The target was an OmpR/PhoB-type domain-containing protein from Gammaproteobacteria.

Target sequence: MKYKFLDFEFDSSSLILTKNNNDIAIRHNEAKLLALMISQPERVFSKEDILAEVWQDKVVSEQAVFQNISHLRGLFGNTAIKTFSKRGYQWQLALQTNSEICTGAPTKINVIEKAPSKSAKQLSS

Starting binder sequence: SYAEYYRIVSENADLLRQGGFSDDTLPWLRYAARELAKGSDQIDDDERRFFMKVMRRAMRYLRRAQ

Folding the sequences together gives this model.
Amino acid sequence: MKYKFLDFEFDSSSLILTKNNNDIAIRHNEAKLLALMISQPERVFSKEDILAEVWQDKVVSEQAVFQNISHLRGLFGNTAIKTFSKRGYQWQLALQTNSEICTGAPTKINVIEKAPSKSAKQLSS
Amino acid sequence: SYAEYYRIVSENADLLRQGGFSDDTLPWLRYAARELAKGSDQIDDDERRFFMKVMRRAMRYLRRAQ
């Protein structure tokens, strides 16, 4: 599934992050954490939730969570993820998905007189 | 003070890298120090304790490196 936020695009199935069509280096576990959080942007993920879902309870300490969250904040801004003390972390940025928003309507017009889904544009608001 | 820690990490980043403080650790140290200096609630008690543990190790290294 593809997500857009700020100038970024993230494909949660391939774990590929781009900014303005340039690949952005992201580590595998950081990309998994990003995919997890943006798939449920209203959810507050505890450190235990993150450990279980990203590392599947392998031998990894809470320090890895802190460093991975900090790296995501470095990529997307400190306000991208909010800490709720004693509860966990929640994604904050508005997300666009490719479900029906069609990143193409305004772009391309579709060319011509009919056809939907045509080729064209990105829609804003 | 946390603001002093921010400055120390920022001013000694290259030396700390030589001491084994990784690409993951230094950015996180600067971020945490800055948030703690601001009184932000974005660093909880567990993270603050871990920050202090790593920061003390960094300070020890810097003192030895003179």
């Amino acid at each position: 599934m593809k997500y857009k936020f700020l100038d970024f695009e993230f494909d949660s199935s391939s774990l590929i992050l781009t900014k303005n069509n340039n690949d952005i280096a992201i580590r595998h576990n950081e990309a998994k954490l990003l995919a997890l959080m943006i798939s449920q942007p209203e959810r507050v993920f505890s450190k235990e939730d993150i450990l279980a879902e990203v590392w599947q309870d392998k031998v990894v300490s809470e320090q890895a969570v802190f460093q991975n969250i900090s790296h995501l904040r470095g990529l997307f801004g400190n306000t991208a993820i909010k800490t709720f003390s004693k509860r966990g972390y929640q994604w904050q940025l508005a997300l666009q998905t490719n479900s029906e928003i069609c990143t193409g309507a305004p772009t391309k017009i579709n060319v011509i007189e009919k056809a939907p889904s045509k080729s064209a544009k990105q829609l804003s608001s | 003070s946390y603001a002093e820690y921010y400055r120390i990490v920022s001013e000694n980043a290259d030396l700390l890298r030589q001491g084994g403080f990784s690409d993951d650790t230094l950015p996180w140290l600067r971020y945490a120090a800055r948030e703690l200096a601001k009184g932000s609630d974005q660093i909880d008690d567990d993270e603050r304790r871990f920050f202090m543990k790593v920061m003390r190790r960094a300070m020890r290294y810097l003192r030895r490196a003179q």

All structures and effects on binding described here were computed by a prediction model, not measured in a laboratory.

In the first trial, the D46W change seemed to hurt predicted binding badly. D46, in the binder's third helix, had formed a salt bridge with target K47 while lying near the like-charged target E62. With tryptophan there, the model could not place the binder reliably. Trading a small carboxylate for a bulky, neutral ring probably cost far more than it saved in repulsion.

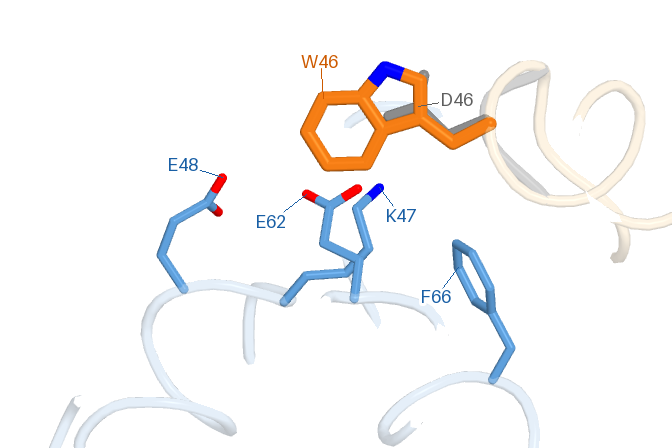
D46W overlaid on the earlier pose, with the old side chain gray, the new one orange, and target K47, E48, E62 and F66 blue. In every panel, a dashed line is a polar contact in that particular model; a bond that most other predictions lack is treated as absent in the text.

The interaction made by the D24Q/Y31T variant lost a great deal of predicted strength against the running best, still the starting design. In the second helix, D24 had paired with target R27 and hydrogen-bonded to target H71, while Y31 had lain against target R73 and N78, hydrogen-bonding to the arginine. No dependable pose remained. Glutamine lacks the charge and threonine the reach, so either could have been responsible.

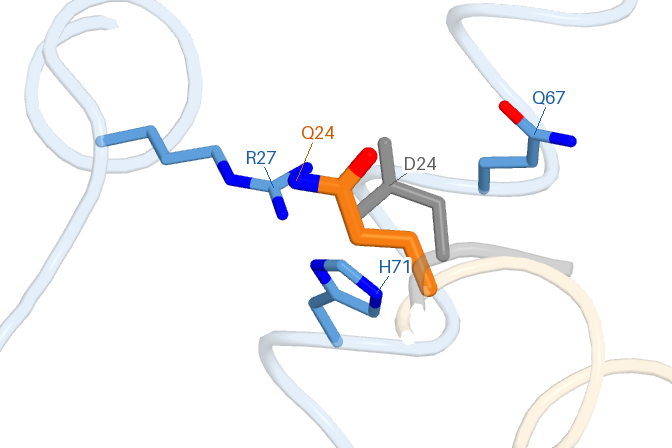
D24Q overlaid on the earlier pose, near target R27, Q67 and H71.

Taken alone, the E35H variant was predicted to bind less tightly than the running best. E35, further along the second helix, had only grazed target N78, yet histidine left the docking uncertain. So faint a contact did not explain the loss.

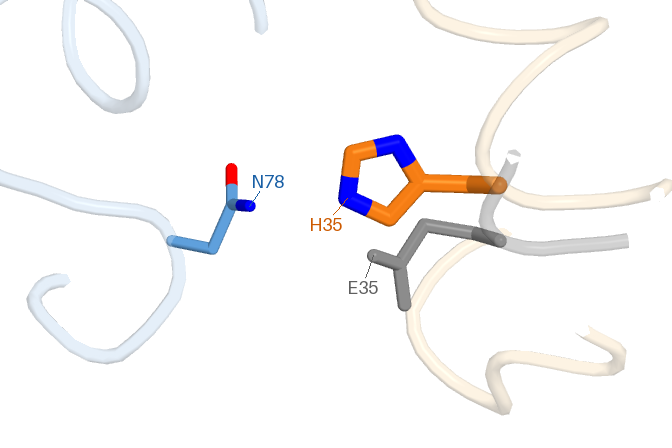
E35H beside target N78.

I'd call D46E a loser for predicted binding. It kept the charge that had paired with target K47, but the binder no longer settled convincingly. The extra methylene may have carried the carboxylate past the lysine or toward target E62, suggesting that length mattered here as well as charge.

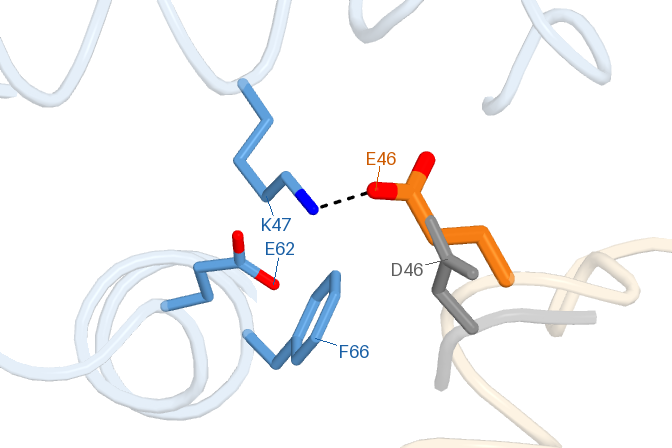
D46E with target K47, E62 and F66.

Together, W28I and D46N seemed to do severe harm to modelled binding. W28, in the second helix, had rested on target F66 and S70, a surface that isoleucine would cover less well. Asparagine kept the size of D46 but lacked the charge for its salt bridge to target K47. The pose became unreliable, and I could not separate the two effects.

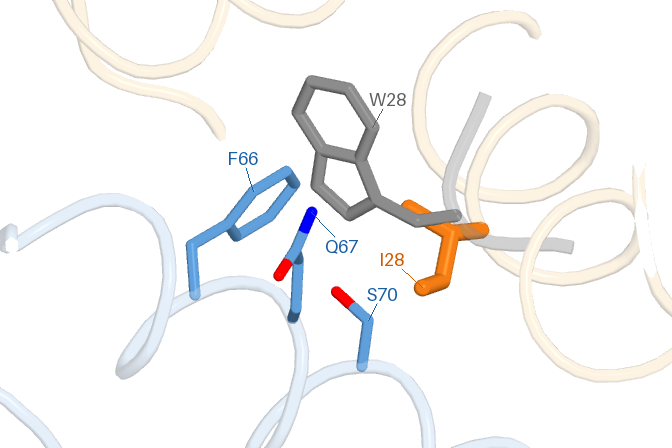
W28I with target F66, Q67 and S70.

The interaction made by the D44E variant gained predicted strength, and it became the running best. In the loop before the third helix, D44 had formed a salt bridge with target K47. Glutamate gave that up, lying instead against target T83 and S85 and hydrogen-bonding to S85 and the backbone of target K86. Its reach may have suited that loop in this pose. The second helix adjusted too: W28 exchanged target S70 for Q67, Y31 exchanged its packing against target N78 for S70, and E35 gained a hydrogen bond to N78.

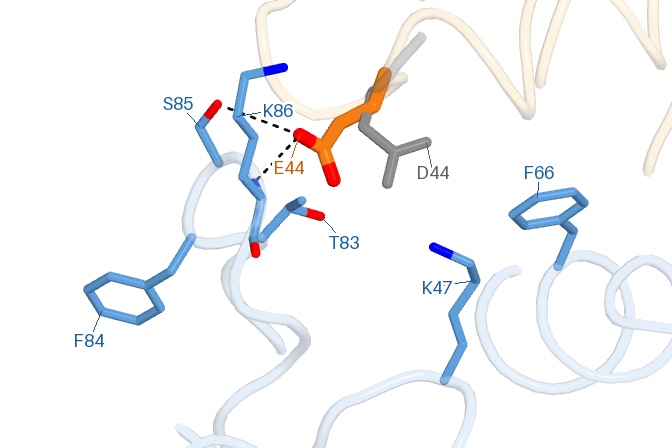
D44E with target K47, T83, S85 and K86.

The E44M/E47D variant, built on that design, was expected to bind far less tightly than the running best. Methionine could not reproduce the hydrogen bonds from E44 to target S85 and K86. E47, in the binder's third helix, had leaned on target F66, and aspartate offered less chain to lay against the ring. Either change might explain why no clear binding mode emerged.

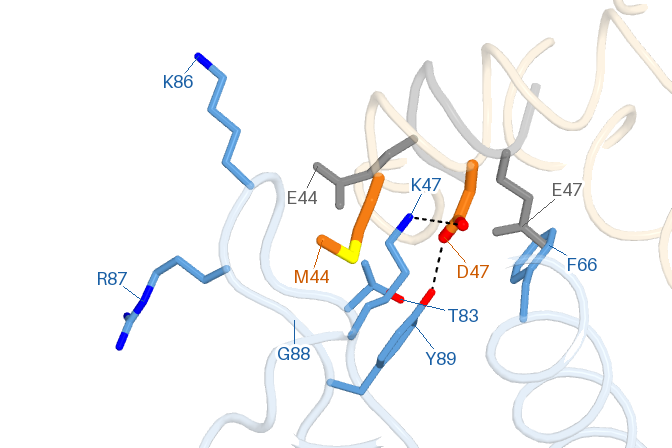
E44M and E47D with target K47, F66, T83, K86 and Y89.

I'd count A3D as a loss for predicted binding. Neither alanine nor aspartate at this position in the first helix made lasting contact with the target, so the interface offered no explanation.

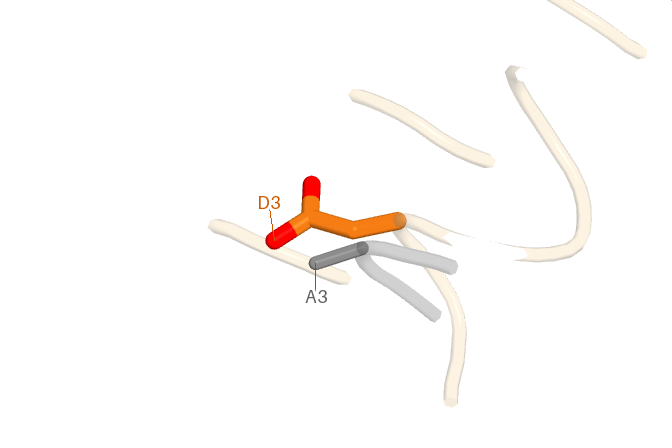
A3D, with no target residue close enough to be drawn.

The paired D46N and E47D changes seemed to hurt computed binding greatly. In the running best, D46 had paired with target K47, and both D46 and E47 had touched target F66. Neutralizing one acid while shortening its neighbor left the binder without a trustworthy placement. Each mutation had already appeared in an unfavorable pair, but neither had been isolated.

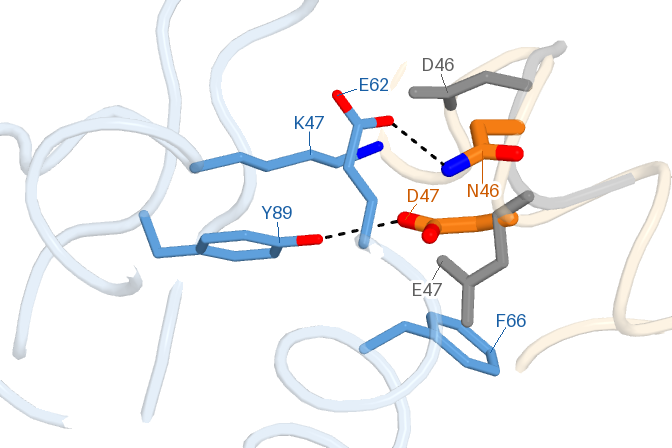
D46N and E47D with target K47, E62, F66 and Y89.

The modelled interaction of the D24E/E47L variant was much weaker than that of the running best, with no well-defined pose. D24E kept the charge facing target R27 but moved it outward. E47L put a hydrophobic side chain beside target F66, which might seem a natural match. Either leucine was a poor substitute for glutamate, or the longer acid at 24 outweighed any benefit.

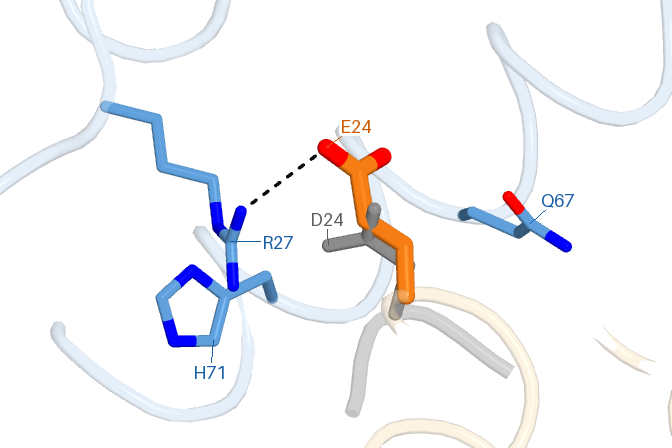
D24E with target R27, Q67 and H71.

With P27Y and E47Q, the binder was predicted to hold the target far less tightly than the running best. Binder P27, in the second helix, had just brushed target H71, and tyrosine added bulk while removing a backbone constraint. Glutamine at 47 kept the length that had reached target F66 but dropped the charge. The model could not settle the complex, and either mutation may have been the cause.

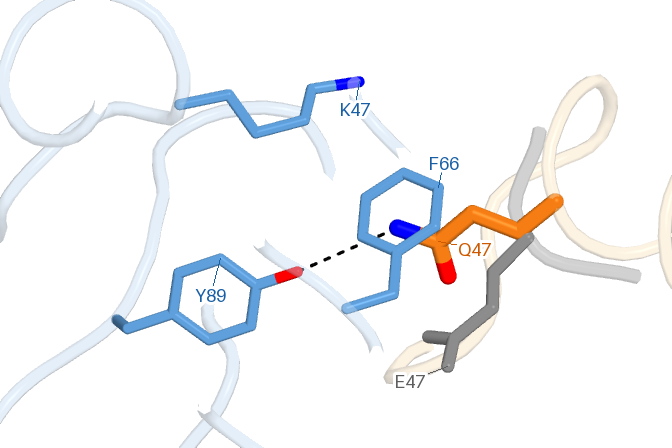
E47Q with target K47, F66 and Y89.

I'd call E35R with E44R a heavy loser for predicted binding. E35 had hydrogen-bonded to target N78, and E44 to target S85 and the K86 backbone. With both charges reversed, the docking became doubtful. This face of the target carries K47, R73 and K86, so added positive charge was plausibly repelled, besides disrupting those bonds.

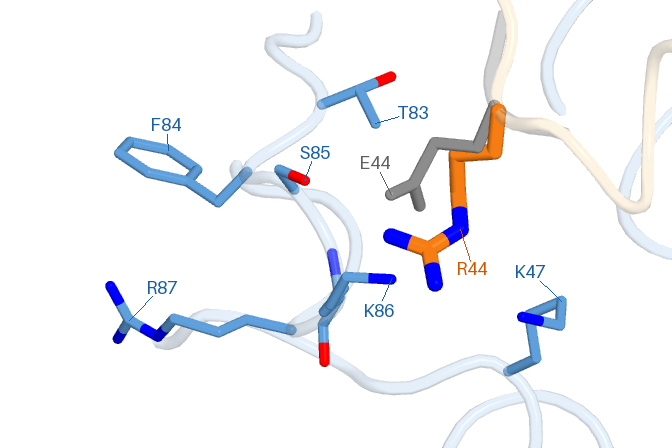
E44R overlaid on the earlier pose, near target K47, T83, S85 and K86.

The W28F and Y31H changes seemed to damage modelled binding severely. W28 had covered target F66 and Q67, while Y31 had lain along target S70 and R73 and hydrogen-bonded to the latter. Both replacements were aromatic but smaller, and the binder lost its defined position. I suspect that at least one site needed the full size or hydrogen bonding of the original ring.

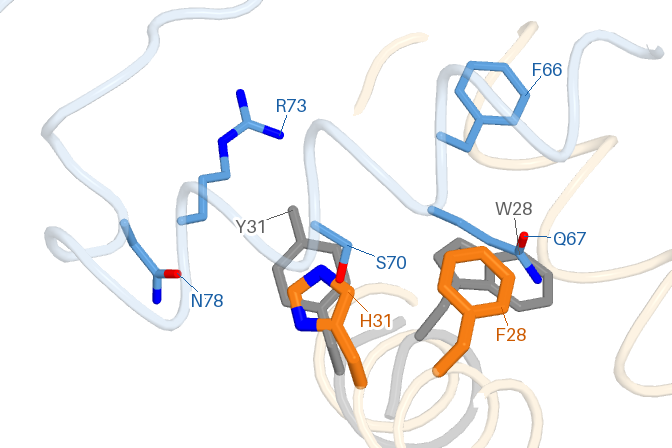
W28F and Y31H with target F66, Q67, S70, R73 and N78.

The interaction made by the R49K/F50M variant gained computed strength, making it the new running best. Both positions lie in the third helix, where neither arginine nor lysine at 49 had a persistent target contact. Methionine at 50 sat against target Q63 and F66, as phenylalanine had, and W28 now reached Q63 too. A flexible hydrophobic chain may have let that patch fit more snugly, though the gain belonged to the pair.

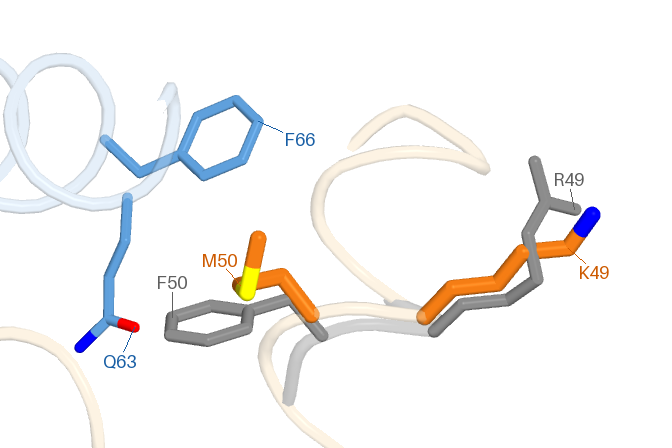
R49K and F50M with target Q63 and F66.

Taken alone, M50N was predicted to bind much less tightly than this running best. Asparagine still touched target Q63 and F66, and binder D24 even picked up a contact with target Q67. The likely difference was the quality of the contact: a short polar amide is costly to strip of water and covers F66 poorly compared with methionine or phenylalanine.

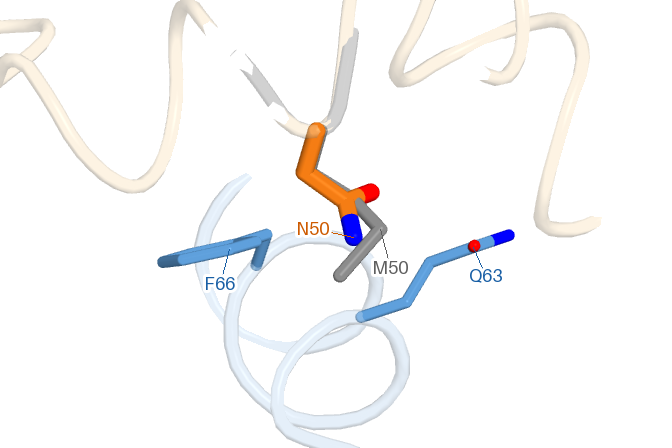
M50N with target Q63 and F66.

I'd rate D23S with E47A a major loss for predicted binding. D23, in the loop before the second helix, had only skimmed target R27 and H71, whereas alanine at 47 removed most of the side chain that had met target F66. No credible pose was found. The truncation was my main suspect, but the pair also removed two negative charges.

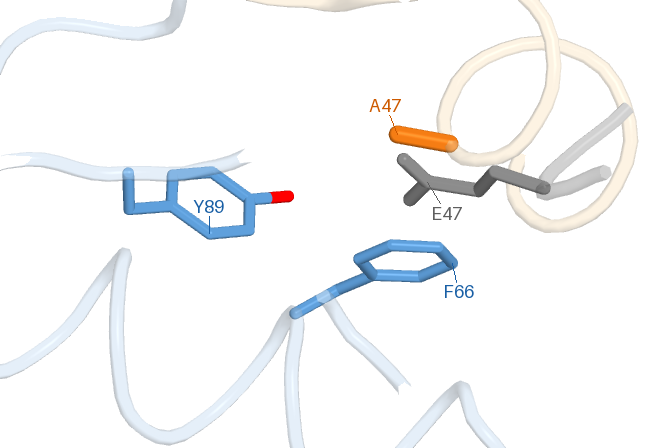
E47A with target F66 and Y89.

The combination of E44T and M50L seemed very harmful to computed binding, and left the binder's position unresolved. Threonine lacked the charge and reach with which E44 had engaged target S85 and K86. Leucine stayed hydrophobic opposite target Q63 and F66, but its branched shape may have fitted less well than methionine. Their contributions could not be told apart.

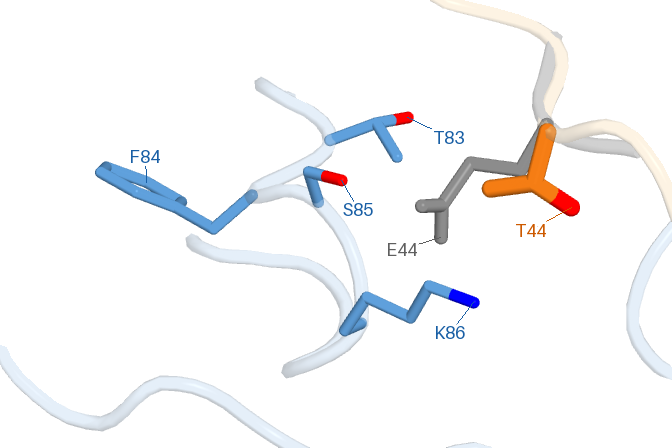
E44T overlaid on the earlier pose, near target T83, F84, S85 and K86.

The interaction made by the E47K variant lost much of the predicted strength of the running best, and its pose was uncertain. Lysine has a long aliphatic stem that could in principle rest on target F66, as glutamate had. That pointed to the reversed charge, perhaps unwelcome near the target's own K47, and agreed with the poor showing of every pair that had replaced binder E47.

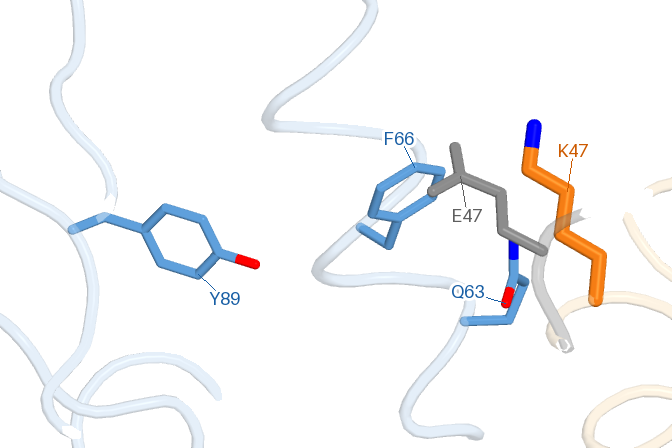
Binder E47K with target Q63, F66 and Y89.

The D14T/E44D variant was predicted to bind more tightly than the running best, and replaced it. Position 14, in the first helix, stayed clear of the target. The restored D44 lay against target T83 and S85, without glutamate's hydrogen bonds or its own original salt bridge to target K47. Nearby, binder Q42 gained hydrogen bonds to the backbone of target N78 and I81. The shorter acid may have let the loop seat differently, but D14T could also have contributed. Since glutamate had won earlier, the better length at 44 may have depended on the rest of the design.

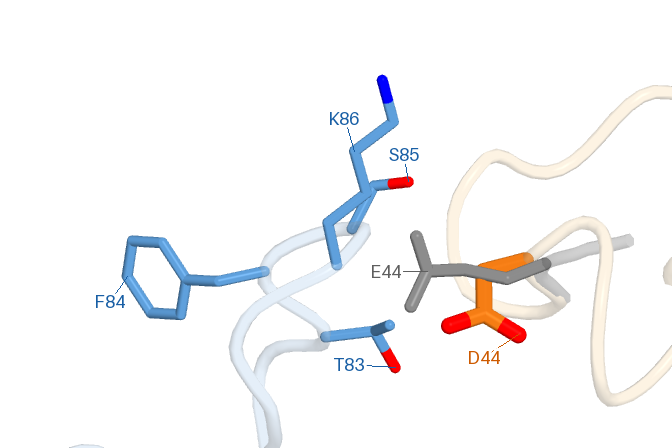
E44D with target T83, F84, S85 and K86.

That design was the best overall. It differed from the start by D14T, R49K and F50M, and had a confidently modelled interface and far better predicted binding.

Final binder sequence: SYAEYYRIVSENATLLRQGGFSDDTLPWLRYAARELAKGSDQIDDDERKMFMKVMRRAMRYLRRAQ

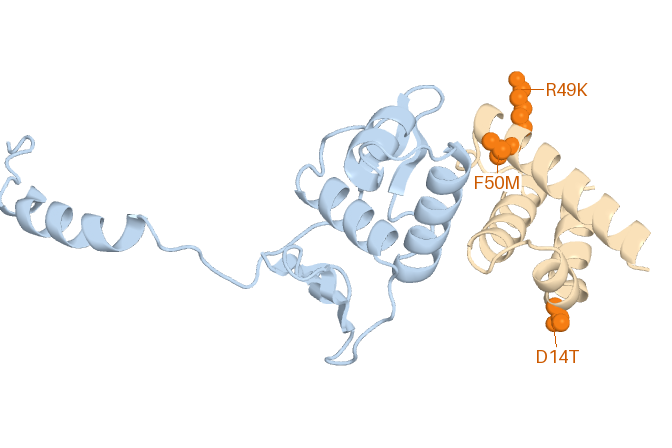
The final complex, with the target pale blue, the binder pale orange, and side chains that differ from the start as orange spheres.

For this target, the predictions favored a binder that covered F66 and its neighbors Q63 and Q67. That meant a large aromatic, tryptophan, at binder position 28, a hydrophobic side chain at 50, with methionine in the best design, and glutamate at 47. Beside this patch, binder Y31 supplied both a ring and a hydroxyl for target S70, R73 and N78. Binder E35 added a hydrogen bond to N78, and Q42 bonded to target R73 and the backbone of N78, I81 and T83. Q42 was never varied, and W28 and Y31 only in pairs, so their individual importance remained an inference.

Around that center, the predictions favored acids: binder D46 for target K47, D24 for target R27, and either aspartate or glutamate at 44 against target T83 and S85. They argued against reversing the charge at binder position 47, lengthening or bulking up D46, and putting a short polar residue at 50. Variants that shrank the aromatic rings or replaced the interface acids with neutral or basic residues were also disfavored, and even keeping the charge, or mutating away from the interface, was no guarantee of preserving predicted binding.